The binder covered a mostly helical surface of its target, a bacterial Sel1 repeat family protein. The site took in a helix near the amino terminus, a central stretch where a helix gives way to a short loop, and parts of helices later in the chain. It mixed charged side chains with nonpolar patches.

The target sequence was: MTEDDFLKTMDGDAPPSEWSLPLQALWWDGKGDWEKAHSCAQDASDSDGSWVHAYLHRVEGDLGNAGYWYRRAGKPAHSGALQQEWREIVGHLLAQS

The starting binder, a nanobody, was: QVQLQESGGGLVQAGGSLRLSCAASGSIGERNAITWYRQAPGKQREWVATMVLWDLTAYASSVEGRFTLSRDNAKNTVYLQMNSLKPEDTAVYYCNLRRRGVEYWGQGTQVTVSS

The two are predicted to dock like this:
């Protein structure tokens, strides 16, 4: 599935339930629903979930909490534009499918 | 509370172009979804195109390559440029904004494409 294919799913009211929780979180963030995005990231138990969680704390401006989650993800803290990081994580997650 | 007003609809010959506008009563911002839908008489509402995260866009396959989304933040307006119009594009076009989990709808603008 390409990034374009992922974006085309955003006509729906919810992400496909069969998707991984990190991918569902980025779907919700793309729709502008930070609370649901954060819930999905909290329920994810893997390093991809930790990366999304870190990103979502950057979105809300909580850089201290973001730093904690970057460390759990095994990644350096991201300093680029928020949209750039969103696209990087989505690209990473879609490459695994 | 955000109010949306569509404009730019009308009657156009097949092969022609129209530009629809969706004007918002306040700042649209970056962290939302702006979607165009259309509905022809007797049919279900159909997704046309979506813009998310400032300027990432996706289009229904029936309009891809012919329709283009853009935005003017100074005017709090999103545009749908519709080129190479076909009779099957005839519908009322609705603008939708999803922001912080809440949806806002415009009242719609009629587009009629004659053969």
């Amino acid at each position: 599935m390409t990034e374009d294919d992922f974006l085309k799913t955003m006509d729906g009211d919810a992400p496909p339930s069969e998707w991984s929780l990190p991918l569902q979180a980025l779907w919700w963030d793309g729709k502008g629903d930070w609370e649901k995005a954060h819930s999905c990231a909290q329920d994810a138990s893997d390093s991809d979930g930790s990366w999304v969680h870190a990103y979502l704390h950057r979105v809300e401006g909580d850089l201290g909490n973001a730093g904690y989650w970057y460390r759990r993800a095994g990644k350096p803290a991201h300093s680029g534009a928020l949209q750039q990081e969103w696209r990087e994580i989505v690209g990473h997650l879609l490459a695994q499918s | 509370q955000v109010q949306l007003q569509e404009s730019g609809g009308g009657l156009v010959q097949a092969g022609g172009s129209l530009r629809l506008s969706c004007a918002a009563s306040g700042s649209i911002g970056e962290r939302n979804a702006i979607t165009w839908y259309r509905q022809a008489p007797g049919k279900q509402r159909e997704w046309v195109a979506t813009m998310v995260l400032w300027d990432l866009t996706a289009y229904a396959s029936s309009v891809e390559g012919r329709f283009t989304l853009s935005r003017d933040n100074a005017k709090n307006t999103v545009y749908l440029q519709m080129n190479s119009l076909k009779p099957e594009d005839t519908a009322v076009y609705y603008c939708n904004l999803r922001r912080r989990g809440v949806e806002y709808w415009g009242q719609g603008t009629q587009v009629t494409v004659s053969s």

Residues are numbered sequentially along each chain, without an antibody numbering scheme. Every structure and effect described here came from comparing computer predictions, and none was measured.

In the starting model, the binder's CDR1 residue R31 formed a salt bridge with target D29, and its A33 rested on target K31. CDR2 lay across target L7, M10, G30, Q83 and W86, while CDR3 reached target D13, K31 and G32. From the framework, W47 packed against target K8 and D11, and E64 paired with that same lysine. Each variant was built on the best design so far, the incumbent, and judged against it.

For R100T, in CDR3, predicted binding to the target was lower. Threonine kept the backbone-to-backbone hydrogen bond that arginine had made with target G32. The differences appeared in CDR2, where V52 lost its packing on target G30 and L53 replaced L56 against target Q83. These distant shifts did not clearly explain the decline, and the starting design remained the incumbent.

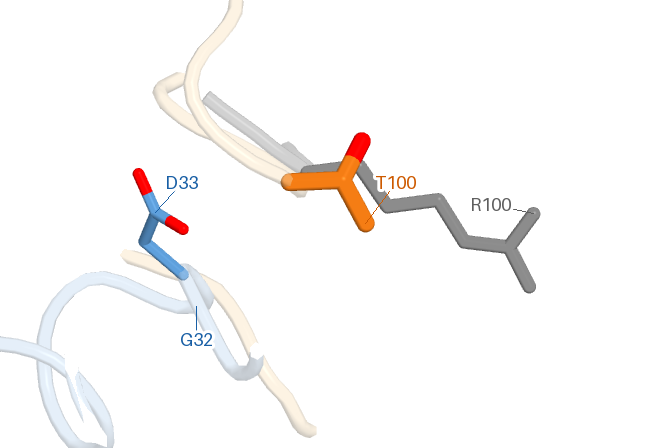
R100T beside target G32 and D33, with the old side chain in gray, the new one in orange and target residues in blue. These views use one predicted model apiece and draw its polar contacts as dashes; the description keeps to bonds found in a majority of the models.

The thing to know about V52G, in CDR2, is that it greatly weakened the predicted interaction. Valine had packed against target M10 and G30, but with glycine the binder could not be placed reliably at all. Glycine has no side chain and frees the backbone, so it may have loosened the loop as well as emptying that space. The variant was dropped.

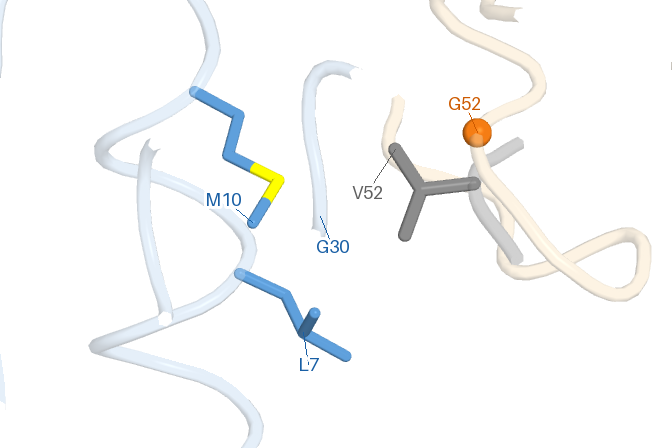
V52G with target L7, M10 and G30.

The effect of L53I, also in CDR2, on predicted binding was favorable. Leucine had rested on target G30 and W86, with a backbone hydrogen bond to target Q83. Isoleucine sat against target D29 and G30 and bonded to G30 backbone to backbone. Binder D55 and L56 let go of target Q83, and W47 came off target K8. The gain despite these losses suggested that the loop was better seated against the target's glycine, which leaves its main chain easy to approach. L53I entered the incumbent.

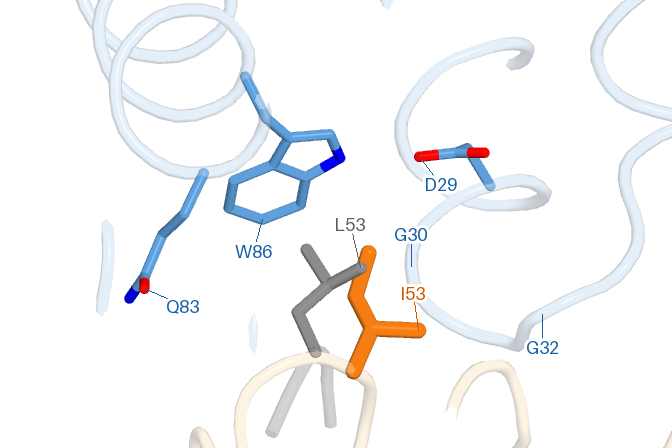
L53I with target D29, G30, G32, Q83 and W86.

The predicted affinity of the variant combining V52A, I53Y and L56I in CDR2 with R98Y in CDR3 came out far behind the incumbent's. No dependable pose emerged. In the incumbent, binder V52 and I53 had flanked target G30, L56 had covered target L7 and W86, and R98 had leaned on target K31 near the like-charged K36. Reshaping so much of CDR2 could have spoiled its fit, but no single substitution could be blamed, and the set was discarded.

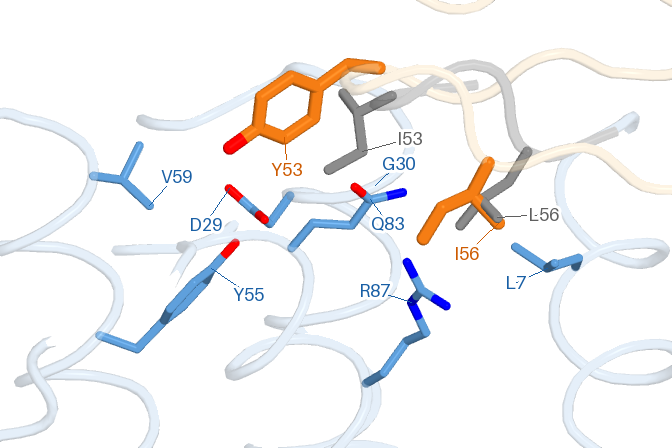
L56I and I53Y with target L7, D29, G30, Y55, V59, Q83 and R87.

With T50S installed in CDR2, the nanobody was predicted to be an equivalent binder. Threonine had only grazed target M10 and D11, and serine brushed M10 alone. The missing methyl group had apparently done little at the interface, and the incumbent stood.

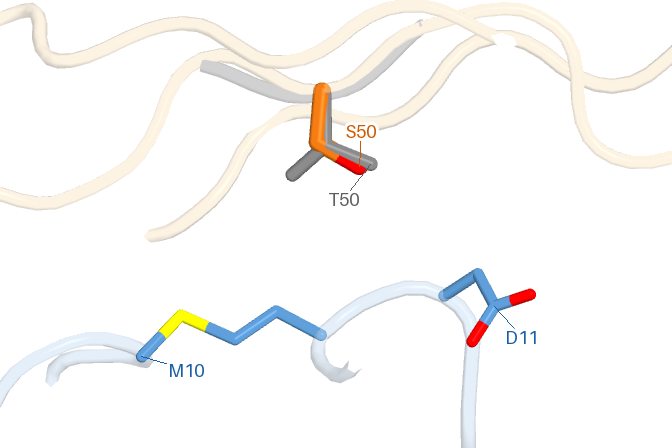
T50S with target M10 and D11.

W54F, in CDR2: a better binder, by prediction. Both rings packed against target L82, Q83 and W86, and with phenylalanine the framework's W47 regained its contact with target K8. The smaller ring may have fitted this largely nonpolar patch more comfortably, although its unchanged partners left the reason uncertain. W54F joined L53I in the incumbent.

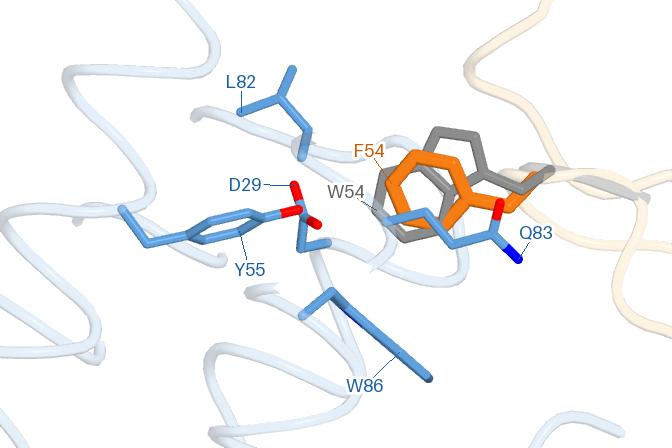
W54F with target D29, Y55, L82, Q83 and W86.

For V52A on its own, predicted binding was steady. Alanine only skimmed target M10 and G30, where valine had packed against them. Set beside the earlier glycine variant, this suggested that a methyl group was enough, perhaps because backbone restraint mattered more here than bulk. The incumbent kept its valine.

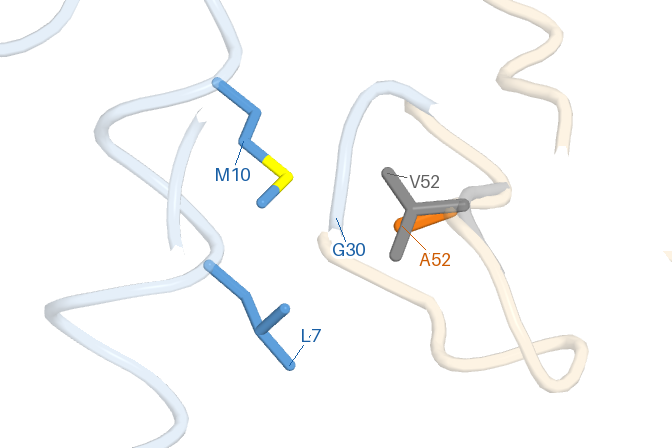
V52A with target L7, M10 and G30.

The thing to know about R31Y and A33S in CDR1, made together with V52A and R98Y, is that they strengthened the predicted interaction. Binder Y31 exchanged arginine's salt bridge with target D29 for a hydrogen bond, kept the contact with target V59, and spread over target D29, G32, D33 and W34. Binder S33 still rested on target K31, as alanine had, but added hydrogen bonds to its backbone. A52 made only light contact.

In CDR3, Y98 kept the packing on target K31, removed a positive charge near target K36, and both touched and hydrogen-bonded to target D33. The backbones of binder R100 and G101 bonded to target G32 and D33, respectively. This closer grip on the target's loop plausibly explained the gain, though no substitution could claim it alone. All four entered the incumbent.

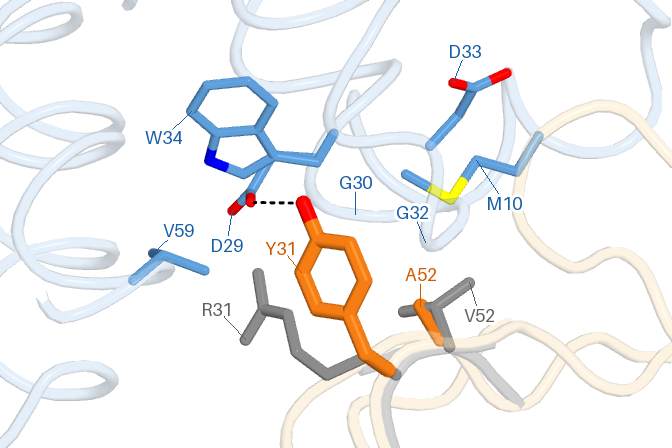
R31Y and V52A with target M10, D29, G30, G32, D33, W34 and V59.

The effect of I53L and F54E in CDR2, with Y98F and G101A in CDR3, on predicted binding was severely detrimental. The binder no longer settled into a credible pose. Glutamate put a charge where a ring had met target L82 and W86, and phenylalanine lacked tyrosine's hydroxyl for bonding to target D33. Leucine undid the earlier change beside target G30, while alanine may have constrained the backbone that reached target D33. Any of these could have contributed, and none was kept.

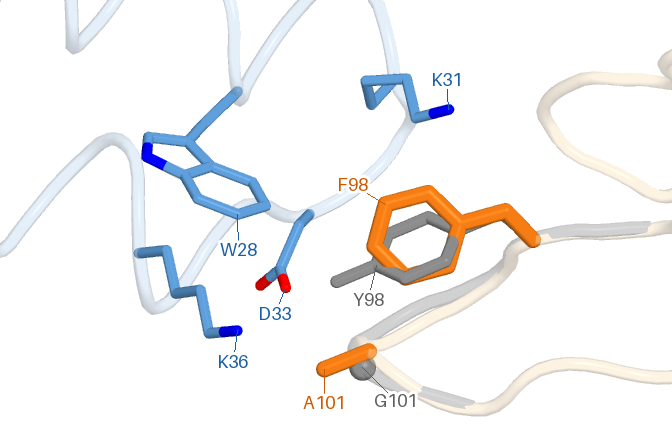
Y98F and G101A, with the variant laid onto the earlier design's pose, beside target W28, K31, D33 and K36.

The predicted affinity of the Y98I variant came out even with the incumbent's. Isoleucine still packed on target K31 but gave up tyrosine's contacts with target D33. Binder Y31 also left that aspartate, and the backbone bonds from R100 and G101 disappeared, while T50 gained packing on target M10. Those polar contacts from CDR3 therefore seemed dispensable in this setting. The incumbent retained Y98.

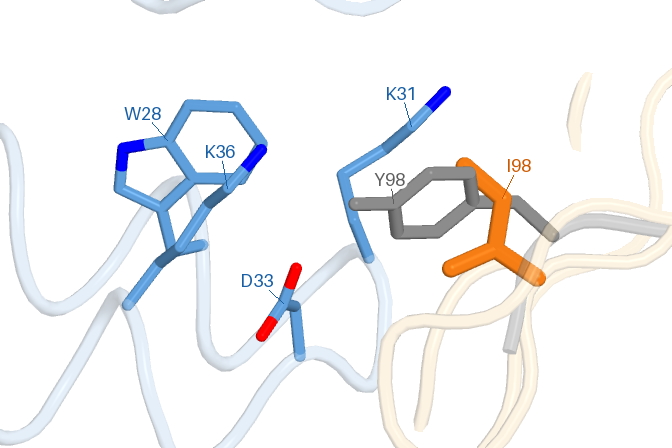
Y98I with target W28, K31, D33 and K36.

With R100L installed, the design was expected to be an equivalent binder. Leucine preserved the main-chain bond to target G32, although neighboring G101 lost its bond to target D33. Arginine's charge appeared unnecessary here. The earlier threonine may have differed through its branching next to the backbone, or because it was tried in another background. R100 stayed.

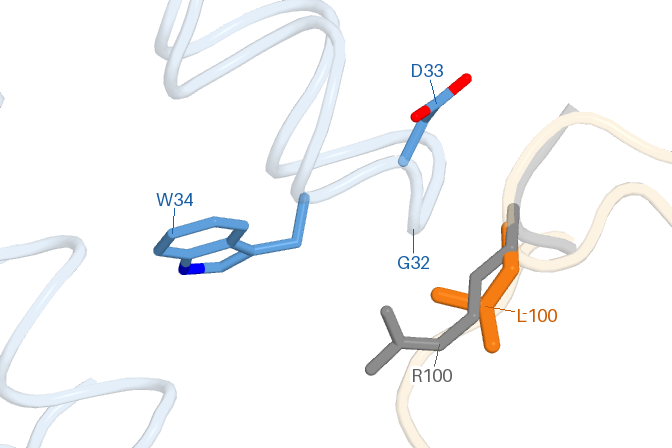
R100L with target G32, D33 and W34.

Y31R, S33A, F54Y and Y98I together: a worse binder, as modelled. Binder R31 recovered the salt bridge with target D29 but covered much less of the surface, and A33 lost serine's bonds to the backbone of target K31. Y54 kept the ring's packing and added a hydrogen bond to target Y55, while I98 hardly reached the target. Binder R100 traded its bond with target G32 for a salt bridge to target E35. Because Y98I alone had been neutral, the CDR1 reversions were plausible causes, though F54Y could not be cleared. The incumbent was unchanged.

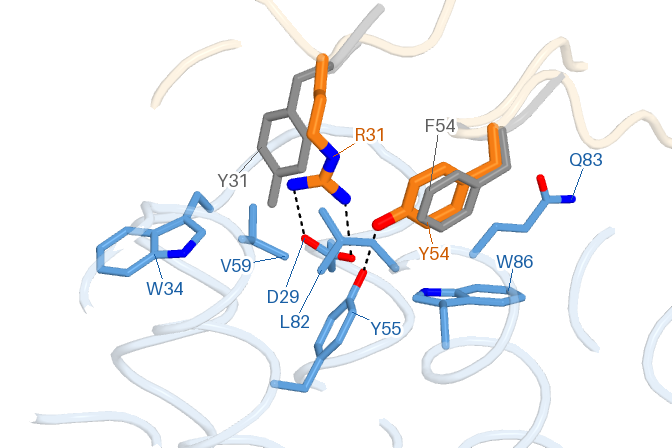
Y31R and F54Y with target D29, W34, Y55, V59, L82, Q83 and W86.

For Y31L, predicted binding was far lower. Tyrosine had bonded to target D29 and lain across target G32, D33, W34 and V59, whereas leucine found no consistent partner. The backbone bonds from binder S33 to target K31 and from R100 to target G32 went too. Tyrosine and arginine can both offer D29 a hydrogen bond from a long side chain, so the shorter, nonpolar leucine probably left CDR1 without an anchor. Y31 was retained.

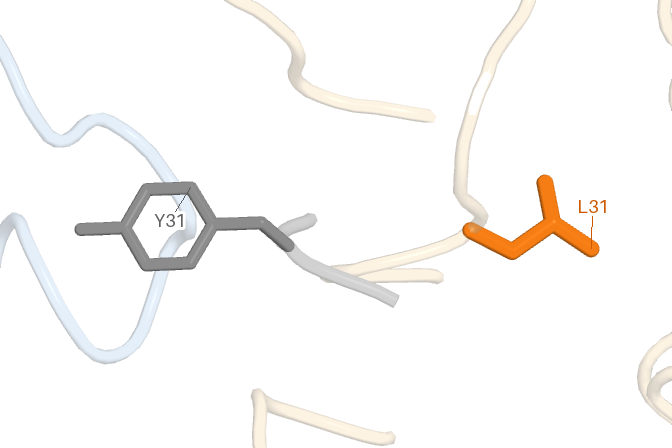
Y31L, with the old binder laid onto the new pose and no target residue near enough to be drawn.

The thing to know about S33R is that it sharply weakened the predicted interaction. Arginine still packed on target K31 and reached the backbone of target M10, but it forfeited serine's hydrogen bonds and set a positive charge beside the lysine. Binder G101 also lost its bond to target D33. Repulsion and crowding were likely causes at a position that had accommodated small, neutral residues. The incumbent kept S33.

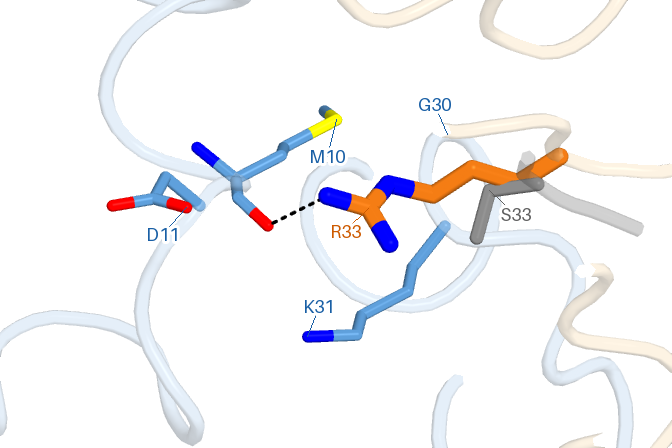
S33R with target M10, D11, G30 and K31.

The effect of I53T, L56W and Y59L in CDR2, combined with Y98I, on predicted binding was strongly detrimental. Binder T53 hydrogen-bonded to the backbone of target D29, G30 and G32, and W56 added target R87 to leucine's partners, L7 and W86. Binder L59, like the tyrosine before it, scarcely met target K8, and I98 held only target K31. Meanwhile, binder F54 lost its packing on target W86, and Y31 and G101 lost target D33. The bulky tryptophan may have displaced its neighbor F54, but the combination left the cause open. It was set aside.

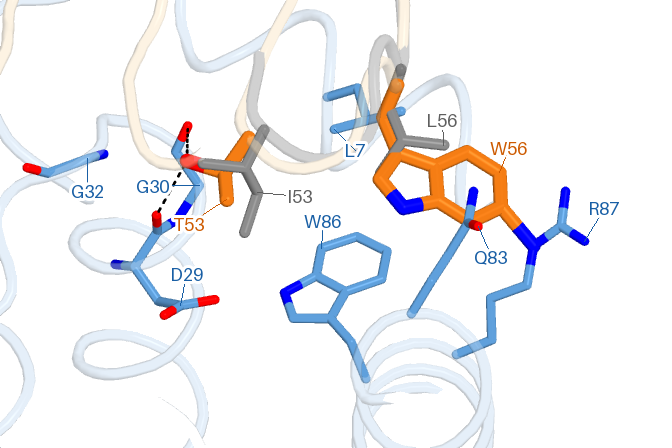
I53T and L56W with target L7, D29, G30, G32, Q83, W86 and R87.

The predicted affinity of the I53Q variant came out level with the incumbent's. Glutamine kept isoleucine's packing and backbone bond at target G30, and replaced the packing on target D29 with hydrogen bonds. Binder A52 settled against target M10. The shared hold on G30 seemed to matter more than side-chain polarity, and I53 remained.

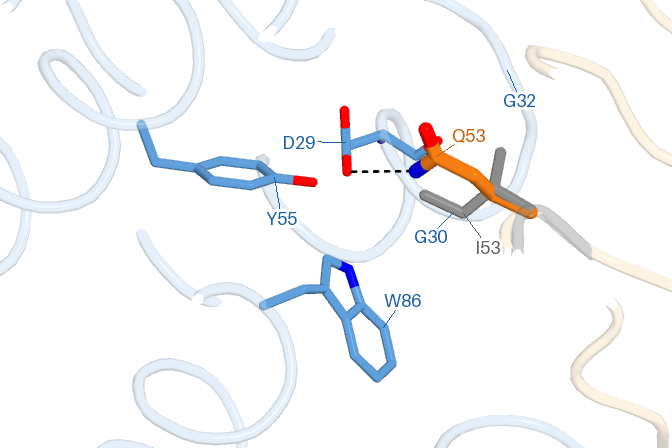
I53Q with target D29, G30, G32, Y55 and W86.

The best design overall carried R31Y, A33S, V52A, L53I, W54F and R98Y. It was predicted to bind far better than the starting nanobody, with a confidently modelled interface.

Its sequence was: QVQLQESGGGLVQAGGSLRLSCAASGSIGEYNSITWYRQAPGKQREWVATMAIFDLTAYASSVEGRFTLSRDNAKNTVYLQMNSLKPEDTAVYYCNLYRRGVEYWGQGTQVTVSS

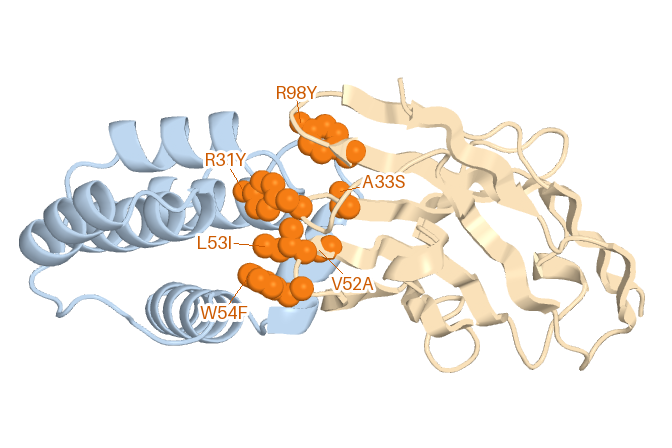
The whole final complex, with the target in pale blue, the binder in pale orange and the side chains that differ from the start as orange spheres.

Taken together, the predictions favored a binder that gripped the target from D29 to W34 while covering the nearby nonpolar patches. In CDR1, they favored tyrosine at position 31, to bond with target D29 and lie across the loop, and a small, neutral residue such as serine at 33, against target K31. In CDR2, they favored isoleucine or glutamine at 53, with its backbone bonded to target G30, and phenylalanine at 54, against target L82, Q83 and W86. Binder L56 covered target L7 and W86, and W47, A58 and E64 met the first helix, though none of these was varied alone.

There was more latitude at binder position 52, which took valine or alanine, at 98, which took tyrosine or isoleucine against target K31, and at 100, which took arginine or leucine. The predictions argued most strongly against leucine at 31, arginine at 33 and glycine at 52, and also against threonine at 100. Tyrosine at 53, glutamate at 54 and tryptophan at 56 remained only suspects, since each had been tried alongside other substitutions.